Biochemist: The target is a possible transcriptional regulator from Actinomycetes: MGGPSGVSERAFTRRFLREVGVSPAAWRLRARLLAAIPMLRSQPVTRVASTLGYASPAAFSFAFSREFGMAPSAAGRREDTHR

The starting binder is a nanobody: QVQLQESGGGLVQAGGSLRLSCAASGSTLGINVSGWYRQAPGKQRELLASIASDDSTDYADSVKDRFTISRDNAKNTVYLQINSLKPEDTAVYYCNSAKRIGLLYYTDYWGQGTQVTVSS

A model of the two together, with the target as the first chain:
């Protein structure tokens, strides 16, 4: 008796927005951009953008820069040279 | 409140160059990235170039060897140098700035656009 009942997308979205302060879609977008940071330390920007599902490297770079105030190439610059 | 005004468009022959300007006024503190877009009739708006607040830049592959984005902070102005123009570069060019508001919100500001027309 008491199996879980479904929650409509509208009800979930309104509750999520009220409790978190952003929509679930906006939260997922930010989470995707945060996941990019460790990837950029070991992968080129073009591959990170493709892996995360951006339409182009430029679209990824704009979204990243809007979020963090720096281009993805600058965020990955910590890699040391082989020397 | 930020207001953006583009200028520098016009009619130019193929192979020519223009420098587009995007002057910002108002409360510009907190802008993390500015960009240039274009939209030709019947086409979707296309991101061309962006410059982040740390001066790092990025370009669409279609324009990366011909266009250069830059910024003059003293004038609150972002520039797009557009070289080796082709008829397919004909479009309205728009600047955009994205400002961070709080922890999880942004707002975008757009200019009204400047027409670039490239004749063959």
């Amino acid at each position: 008796m008491g199996g879980p009942s479904g929650v409509s997308e509208r009800a979930f979205t309104r509750r999520f927005l009220r409790e978190v302060g952003v929509s679930p879609a906006a939260w997922r977008l930010r989470a995707r951009l945060l996941a990019a940071i460790p990837m950029l330390r070991s992968q080129p920007v073009t591959r990170v953008a493709s892996t995360l599902g951006y339409a182009s490297p430029a679209a990824f770079s704009f979204a990243f820069s809007r979020e963090f105030g720096m281009a993805p190439s600058a965020a990955g610059r910590r890699e040391d040279t082989h020397r | 409140q930020v207001q953006l005004q583009e200028s520098g468009g016009g009619l130019v022959q193929a192979g020519g160059s223009l420098r587009l300007s995007c002057a910002a006024s108002g409360s510009t503190l907190g802008i993390n990235v500015s960009g240039w877009y274009r939209q030709a009739p019947g086409k979707q708006r296309e991101l061309l170039a962006s410059i982040a607040s740390d001066d790092s830049t990025d370009y669409a592959d279609s324009v990366k060897d011909r266009f250069t984005i830059s910024r003059d902070n003293a004038k609150n102005t972002v520039y797009l140098q557009i070289n080796s123009l082709k008829p397919e570069d004909t479009a309205v060019y728009y600047c955009n700035s994205a400002k961070r508001i709080g922890l999880l919100y942004y707002t975008d500001y757009w200019g009204q656009g400047t027409q670039v027309t490239v004749s063959s």

How does it sit?

Structural biologist: All structures and binding verdicts here come from computation, not experiment. Numbering is sequential along each chain. CDR1 lies against the target's Phe62, Ser65 and Arg66, and CDR2 follows its Gly69–Ala71 loop. CDR3 reaches target Val22, Arg30, Arg66 and Glu67, while framework Leu47 meets target Ala58 and Phe62.

Biochemist: What comes of the first step, Ala52→Lys + Ser53→Gly + Tyr105→Lys?

Structural biologist: Ala52 rests on target Gly69 and Met70, Ser53 hydrogen-bonds to that glycine's backbone, and Tyr105 contacts target Val22. The variant is predicted to bind worse, with no reliable placement. Lysine may crowd the loop, and glycine lacks serine's hydroxyl.

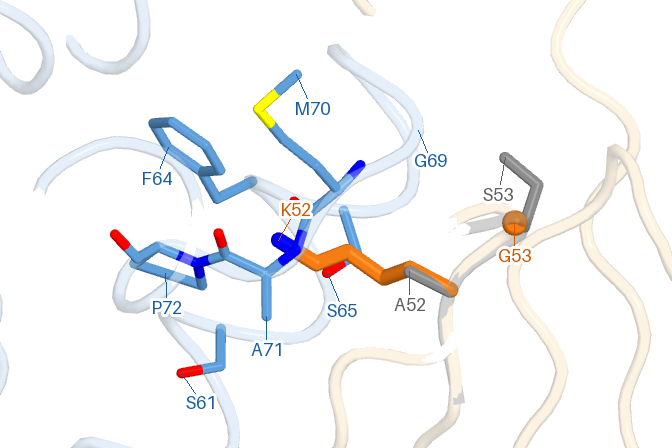
Ala52→Lys + Ser53→Gly overlaid on the earlier pose near target Gly69 and Met70, with old side chains gray, new ones orange and target residues blue. Dashes in these pictures mark polar contacts in a single prediction; the discussion ignores those that don't recur across predictions.

Biochemist: And Ser53→Tyr + Ser56→Pro + Leu103→Gln?

Structural biologist: The serines bond to the backbone of target Gly69 and Ala71; Leu103 grazes target Arg30. This is inferior by the score. Its position is uncertain, but losing the small hydroxyl side chains could loosen CDR2.

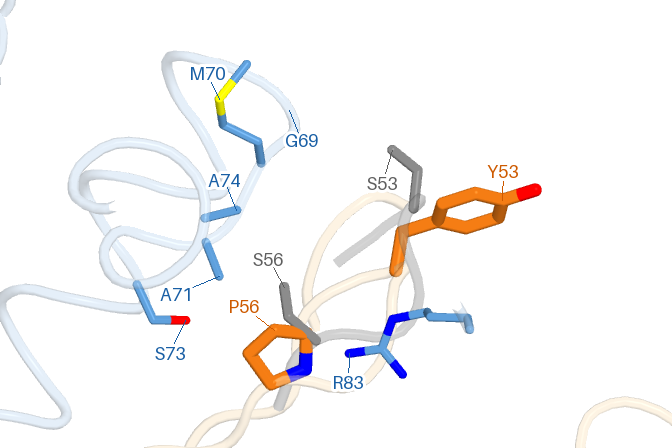
Ser56→Pro + Ser53→Tyr near target Gly69, Met70 and Ala71.

Biochemist: What about Ser34→Thr + Asp58→Ala + Tyr106→Leu?

Structural biologist: Ser34 skims target Phe62, Asp58 hydrogen-bonds to target Ser61, and Tyr106 lies against target Arg66 and Glu67, bonding to the latter. The combination is predicted to improve binding and becomes the best design so far. Leu106 still touches both residues, Ala58 only brushes Ser61, and Thr34 makes no lasting contact. The side-chain hydrogen bonds at 58 and 106 seem dispensable; perhaps smaller side chains let the binder settle closer.

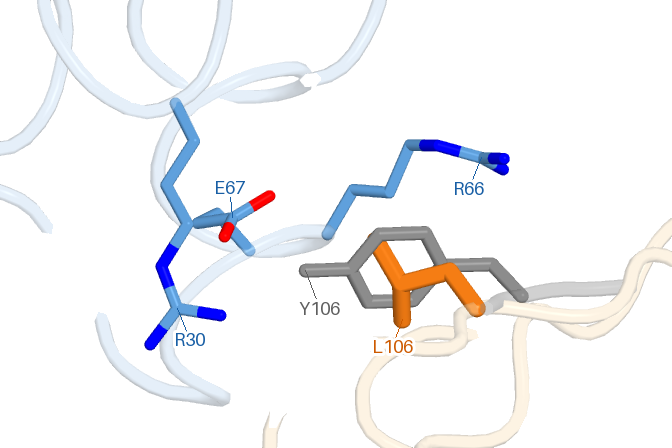
Tyr106→Leu beside target Arg66 and Glu67.

Biochemist: From there, Ala98→Arg + Arg100→Lys + Leu104→Tyr?

Structural biologist: Ala98 touches target Arg66, and Leu104 target Val22. Arg100, though near the target's like-charged Arg30, now forms a salt bridge with its Glu67 and bonds to that backbone. Expect a much weaker binder, without a dependable pose. Arg98 might repel Arg66, and lysine may not reproduce arginine's bonding.

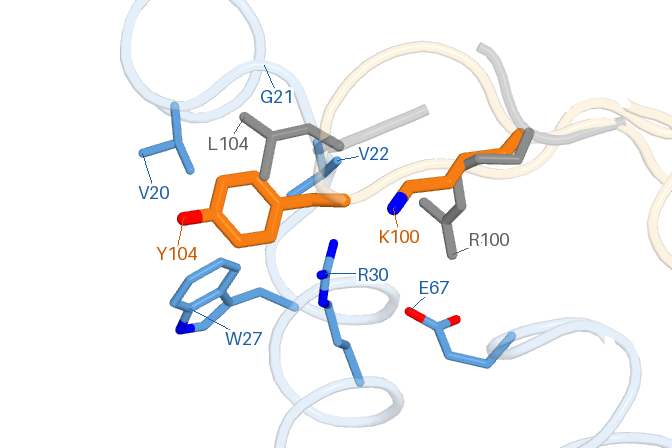
Leu104→Tyr + Arg100→Lys overlaid on the earlier pose near target Val22, Arg30 and Glu67.

Biochemist: How about Asn32→Val + Asp54→Ser + Tyr59→Leu + Leu103→Asp?

Structural biologist: Asn32 hydrogen-bonds to the backbone of target Arg66 and Glu67. Asp54 contacts target Met70 and pairs backbones with Gly69. Tyr59 grazes target Ala58, and Leu103's backbone bonds to target Arg30. The set is predicted to impair binding. No clear pose emerges, but valine's inability to replace asparagine's side-chain bonds is a plausible cause.

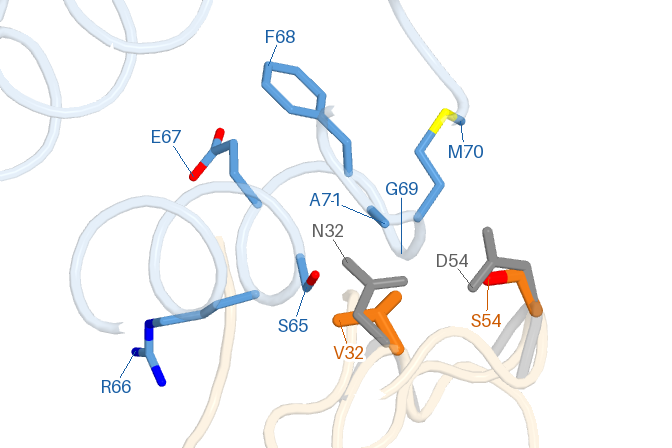
Asn32→Val + Asp54→Ser overlaid on the earlier pose near target Arg66, Glu67 and Gly69.

Biochemist: Then Asn32→Lys + Ser56→Glu + Leu103→Tyr + Leu104→Val?

Structural biologist: Asn32 and Ser56 hold the target backbone at Arg66, Glu67 and Ala71, while the leucines meet its Arg30 and Val22. This is predicted to bind far worse and cannot be placed with confidence. Long, charged replacements probably suit those close backbone contacts poorly.

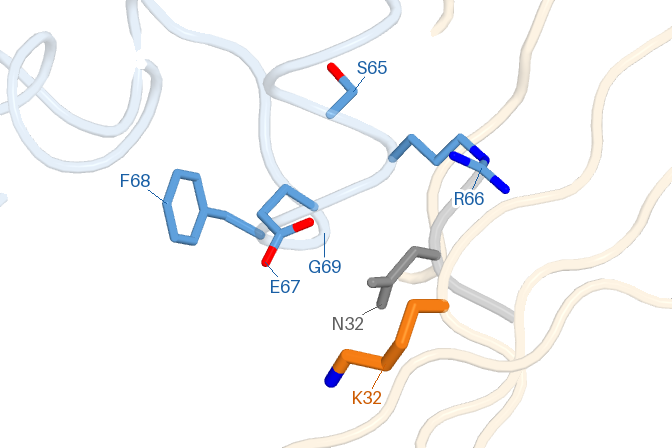
Asn32→Lys near target Arg66, Glu67 and Gly69.

Biochemist: What happens with Asn32→Leu + Ala58→Leu + Ala98→Ile + Leu104→Gly?

Structural biologist: Asn32 and Ala98 both touch target Arg66, binder Ala58 brushes target Ser61, and Leu104 covers target Val22. By the score it is far inferior, and its placement is unresolved. Leucine lacks asparagine's amide, the enlarged alanine positions may crowd the helix, and glycine offers Val22 no side chain.

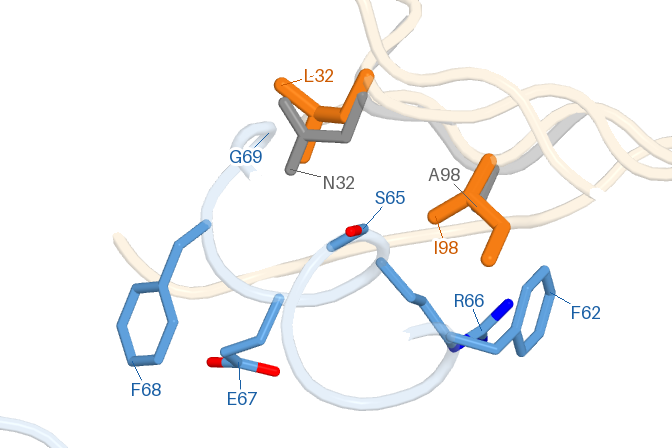
Asn32→Leu + Ala98→Ile overlaid on the earlier pose near target Phe62 and Arg66.

Biochemist: And Asn32→Arg + Asp54→Tyr + Arg100→Asn + Leu103→Val?

Structural biologist: Asn32 and Arg100 both bond to target Glu67, Asp54 lies by target Met70, and Leu103 meets target Arg30. A far weaker binder is expected, with no trustworthy pose. Removing the salt bridge while putting positive charge beside target Arg66 could explain it.

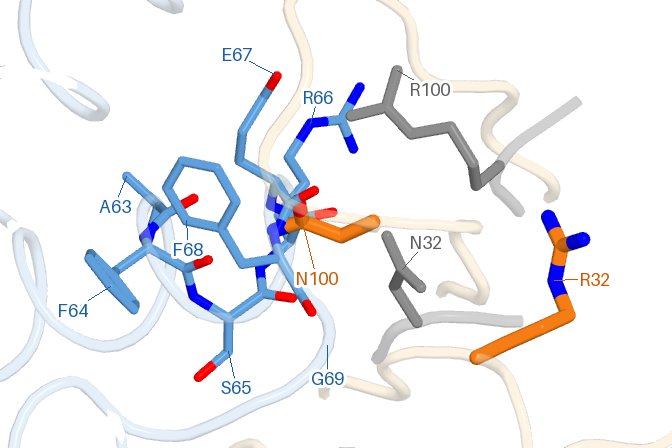
Arg100→Asn + Asn32→Arg overlaid on the earlier pose near target Arg66 and Glu67.

Biochemist: What of Gly102→Ser + Leu103→Tyr + Leu104→Phe + Tyr105→Gly?

Structural biologist: Gly102 has no steady partner. The leucines meet target Arg30 and Val22, and Tyr105 now touches target Gly21 and bonds to its backbone. The variant is predicted to bind better, making it the best design so far. Tyr103 keeps the backbone bond and also lies against Arg30, while Phe104 spans target Val22, Trp27 and Arg30. Ser102 and Gly105 make no stable contact. Aromatic rings plausibly suit this hydrophobic patch and arginine's flat end, though no substitution is isolated.

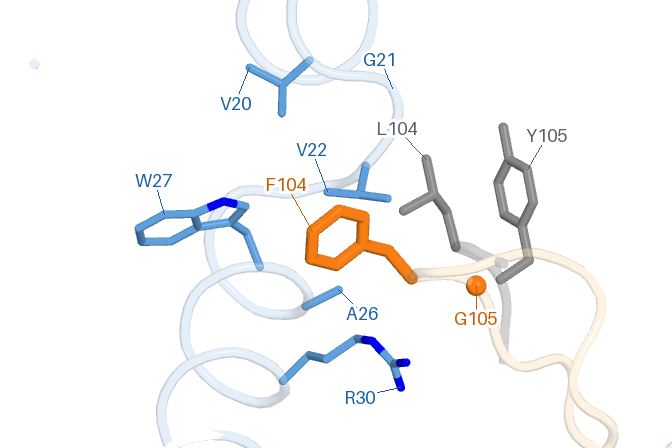
Leu104→Phe + Tyr105→Gly near target Gly21, Val22, Trp27 and Arg30.

Biochemist: Next, Val33→Ala + Ala58→Asp + Tyr103→Leu + Leu106→Tyr?

Structural biologist: Val33 touches target Ser65 and Arg66, and binder Ala58 now sits against target Phe62. Tyr103 covers target Arg30, and Leu106 target Arg66 and Glu67. Together these are predicted to impair binding greatly. Ala33 adds contact with Phe62, Asp58 regains its bond to target Ser61, and Tyr106 bonds to Arg66. But Leu103 keeps only its backbone bond, and position 106 leaves Glu67. The added hydrogen bonds apparently do not repay the lost packing.

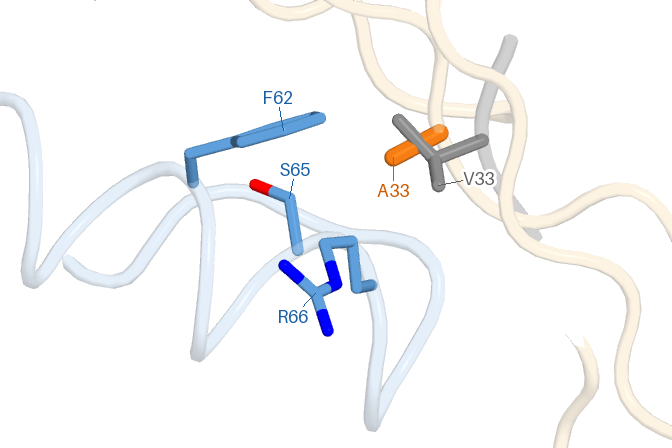
Val33→Ala beside target Phe62, Ser65 and Arg66.

Biochemist: How does Asn32→Leu + Val33→Asn + Tyr103→Glu + Phe104→Ile fare?

Structural biologist: The CDR1 pair engages the target's Ser65–Glu67 stretch and Gly69; the aromatics cover its Val22, Trp27 and Arg30. This is predicted to bind much worse, and the pose is uncertain. Any attraction between Glu103 and Arg30 seemingly cannot offset losing the rings and Asn32's amide.

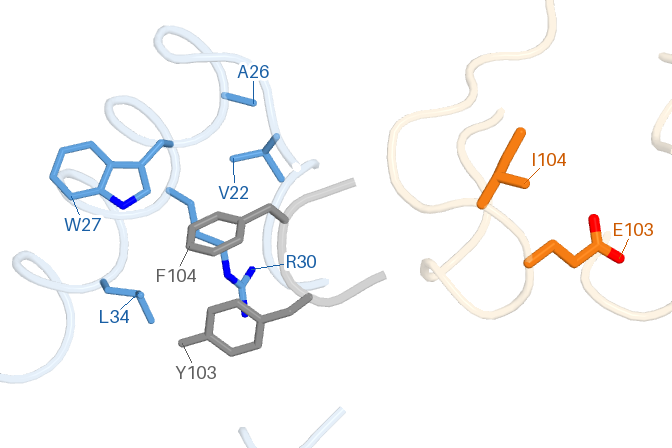
Phe104→Ile + Tyr103→Glu overlaid on the earlier pose near target Val22, Trp27 and Arg30.

Biochemist: And Asn32→Thr + Ser53→Tyr + Tyr59→Met + Leu106→Asp?

Structural biologist: Asn32 and Ser53 bond to the target backbone, Tyr59 skims target Ala58 and Phe62, and Leu106 touches target Arg66 and Glu67. The result is far inferior by the score. The binder shifts: Thr32 and Met59 have no steady contacts, Tyr53 only grazes target Gly69, and Asp106 only grazes Arg66. Phe104 also leaves target Val22, suggesting that those backbone bonds help position the whole binder.

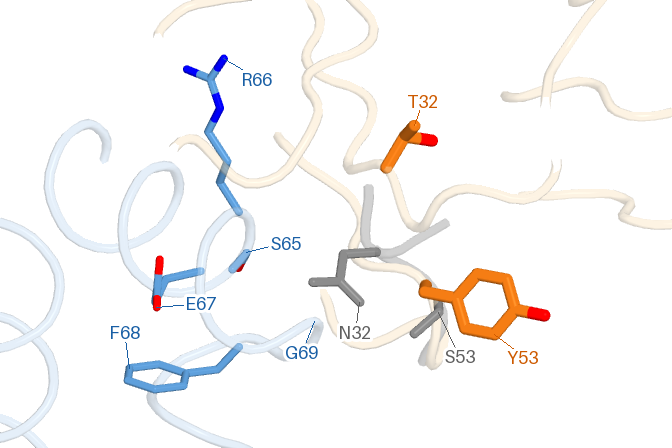
Asn32→Thr + Ser53→Tyr near target Arg66, Glu67 and Gly69.

Biochemist: What about Leu29→Phe + Val33→Ala + Ser50→Asn + Tyr59→Phe?

Structural biologist: Leu29 has no regular target contact, and Val33 meets target Ser65 and Arg66. Ser50 rests on target Phe62, which Tyr59 skims. This is expected to be a stronger binder and is now the best design so far. Ala33 keeps Arg66, the other three largely repeat their predecessors' contacts, and binder Asn96 gains a hydrogen bond to Arg66. Some contacts elsewhere disappear, so the gain is not clearly explained. Val33→Ala was also in a losing set, so its own effect remains unknown.

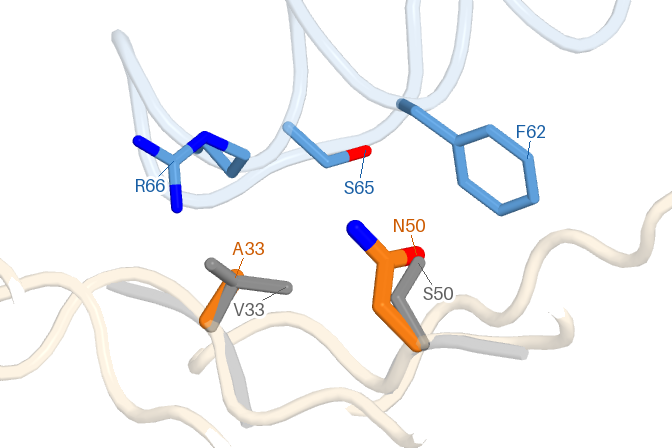
Val33→Ala + Ser50→Asn beside target Phe62, Ser65 and Arg66.

Biochemist: Then Asn32→Asp + Ser53→Arg + Phe104→Met + Leu106→Phe?

Structural biologist: Asn32 and Ser53 hold the target backbone, Phe104 spans target Val22, Trp27 and Arg30, and Leu106 touches target Arg66. The design is predicted to bind far worse. Asp32 touches only target Gly69, probably because a carboxylate cannot donate hydrogen bonds as an amide does. Met104 retains only Val22, and Tyr103 stops lying against Arg30. Arg53's backbone bond to Gly69 and Phe106's contact with target Glu67 apparently cannot compensate.

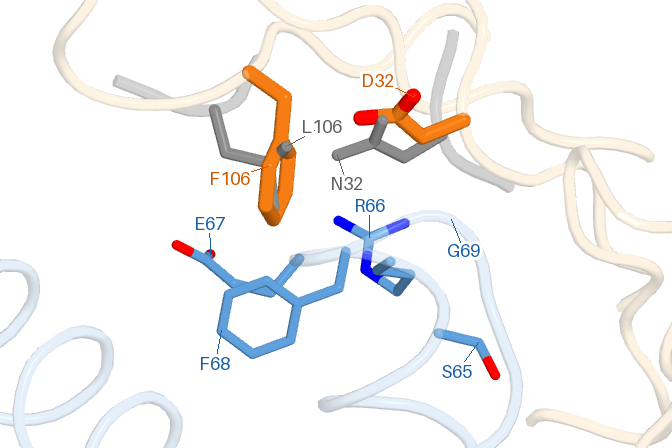
Asn32→Asp + Leu106→Phe near target Arg66, Glu67 and Gly69.

Biochemist: What comes of Ala52→Thr + Ser53→Thr + Phe59→Ile?

Structural biologist: Ala52 and Ser53 fit against the target's Gly69 loop, and Phe59 skims its Ala58 and Phe62. These substitutions are predicted to impair binding. Thr52 adds contact with target Ser65 and Ile59 still brushes Phe62, but Thr53 loses the bond to Gly69. Binder Asp54 and Ser56 lose their bonds to the loop too, so branched side chains may push CDR2 away.

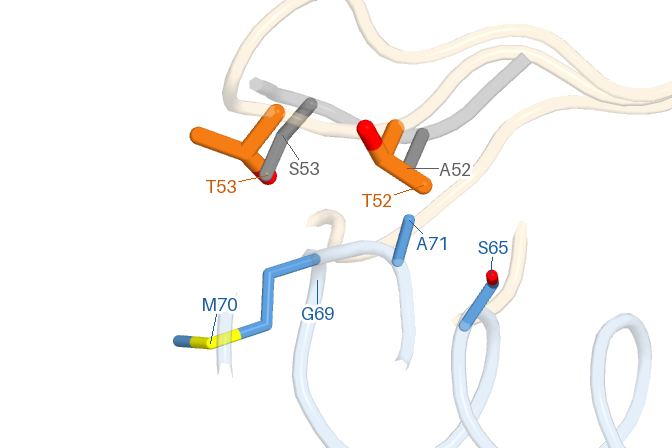
Ala52→Thr + Ser53→Thr near target Ser65, Gly69, Met70 and Ala71.

Biochemist: And Asn32→Ile + Asp54→Arg + Phe104→Met + Asp108→Thr?

Structural biologist: Asn32 and Asp54 bond to the target backbone, Phe104 covers the target's Trp27 patch, and Asp108 forms a salt bridge with target Arg66. A much weaker binder is expected, with no reliable pose. Losing the amide, ring and salt bridge together leaves several possible causes.

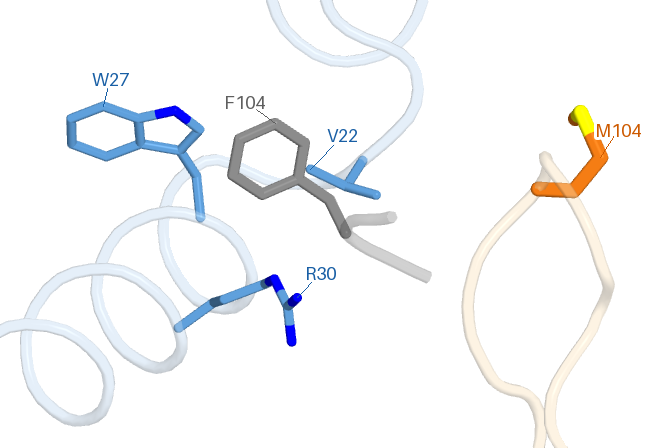
Phe104→Met overlaid on the earlier pose near target Val22, Trp27 and Arg30.

Biochemist: Which design is best overall?

Structural biologist: The one from the Leu29→Phe + Val33→Ala + Ser50→Asn + Tyr59→Phe step: QVQLQESGGGLVQAGGSLRLSCAASGSTFGINATGWYRQAPGKQRELLANIASDDSTAFADSVKDRFTISRDNAKNTVYLQINSLKPEDTAVYYCNSAKRISYFGLTDYWGQGTQVTVSS

It also carries Thr34, Ala58, Ser102, Tyr103, Phe104, Gly105 and Leu106. It is predicted to bind far better than the start, with moderate confidence in the interface.

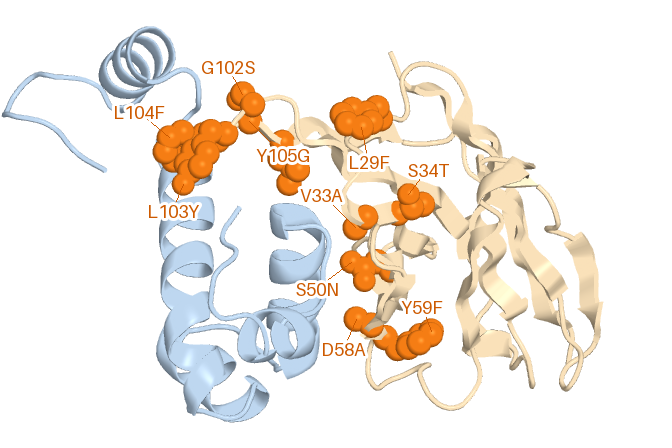
The final complex, with the target pale blue, the binder pale orange and side chains that differ from the start as orange spheres.

Biochemist: So what does this target want?

Structural biologist: The predictions favor Asn32's amide against the target backbone at Arg66 and Glu67, and small side chains at binder positions 52, 53 and 56 along its Gly69–Ala71 loop, with serines supplying hydrogen bonds. They favor aromatics at 103 and 104 over target Val22, Trp27 and Arg30, with Arg100 pairing with target Glu67 and Asp108 with target Arg66. Compact nonpolar residues appear to suit 58, beside target Phe62, and 98 and 106, beside Arg66. They disfavor replacing Asn32, enlarging the small CDR2 residues or removing the rings at 103 and 104. Since substitutions always came in groups, each preference is an inference.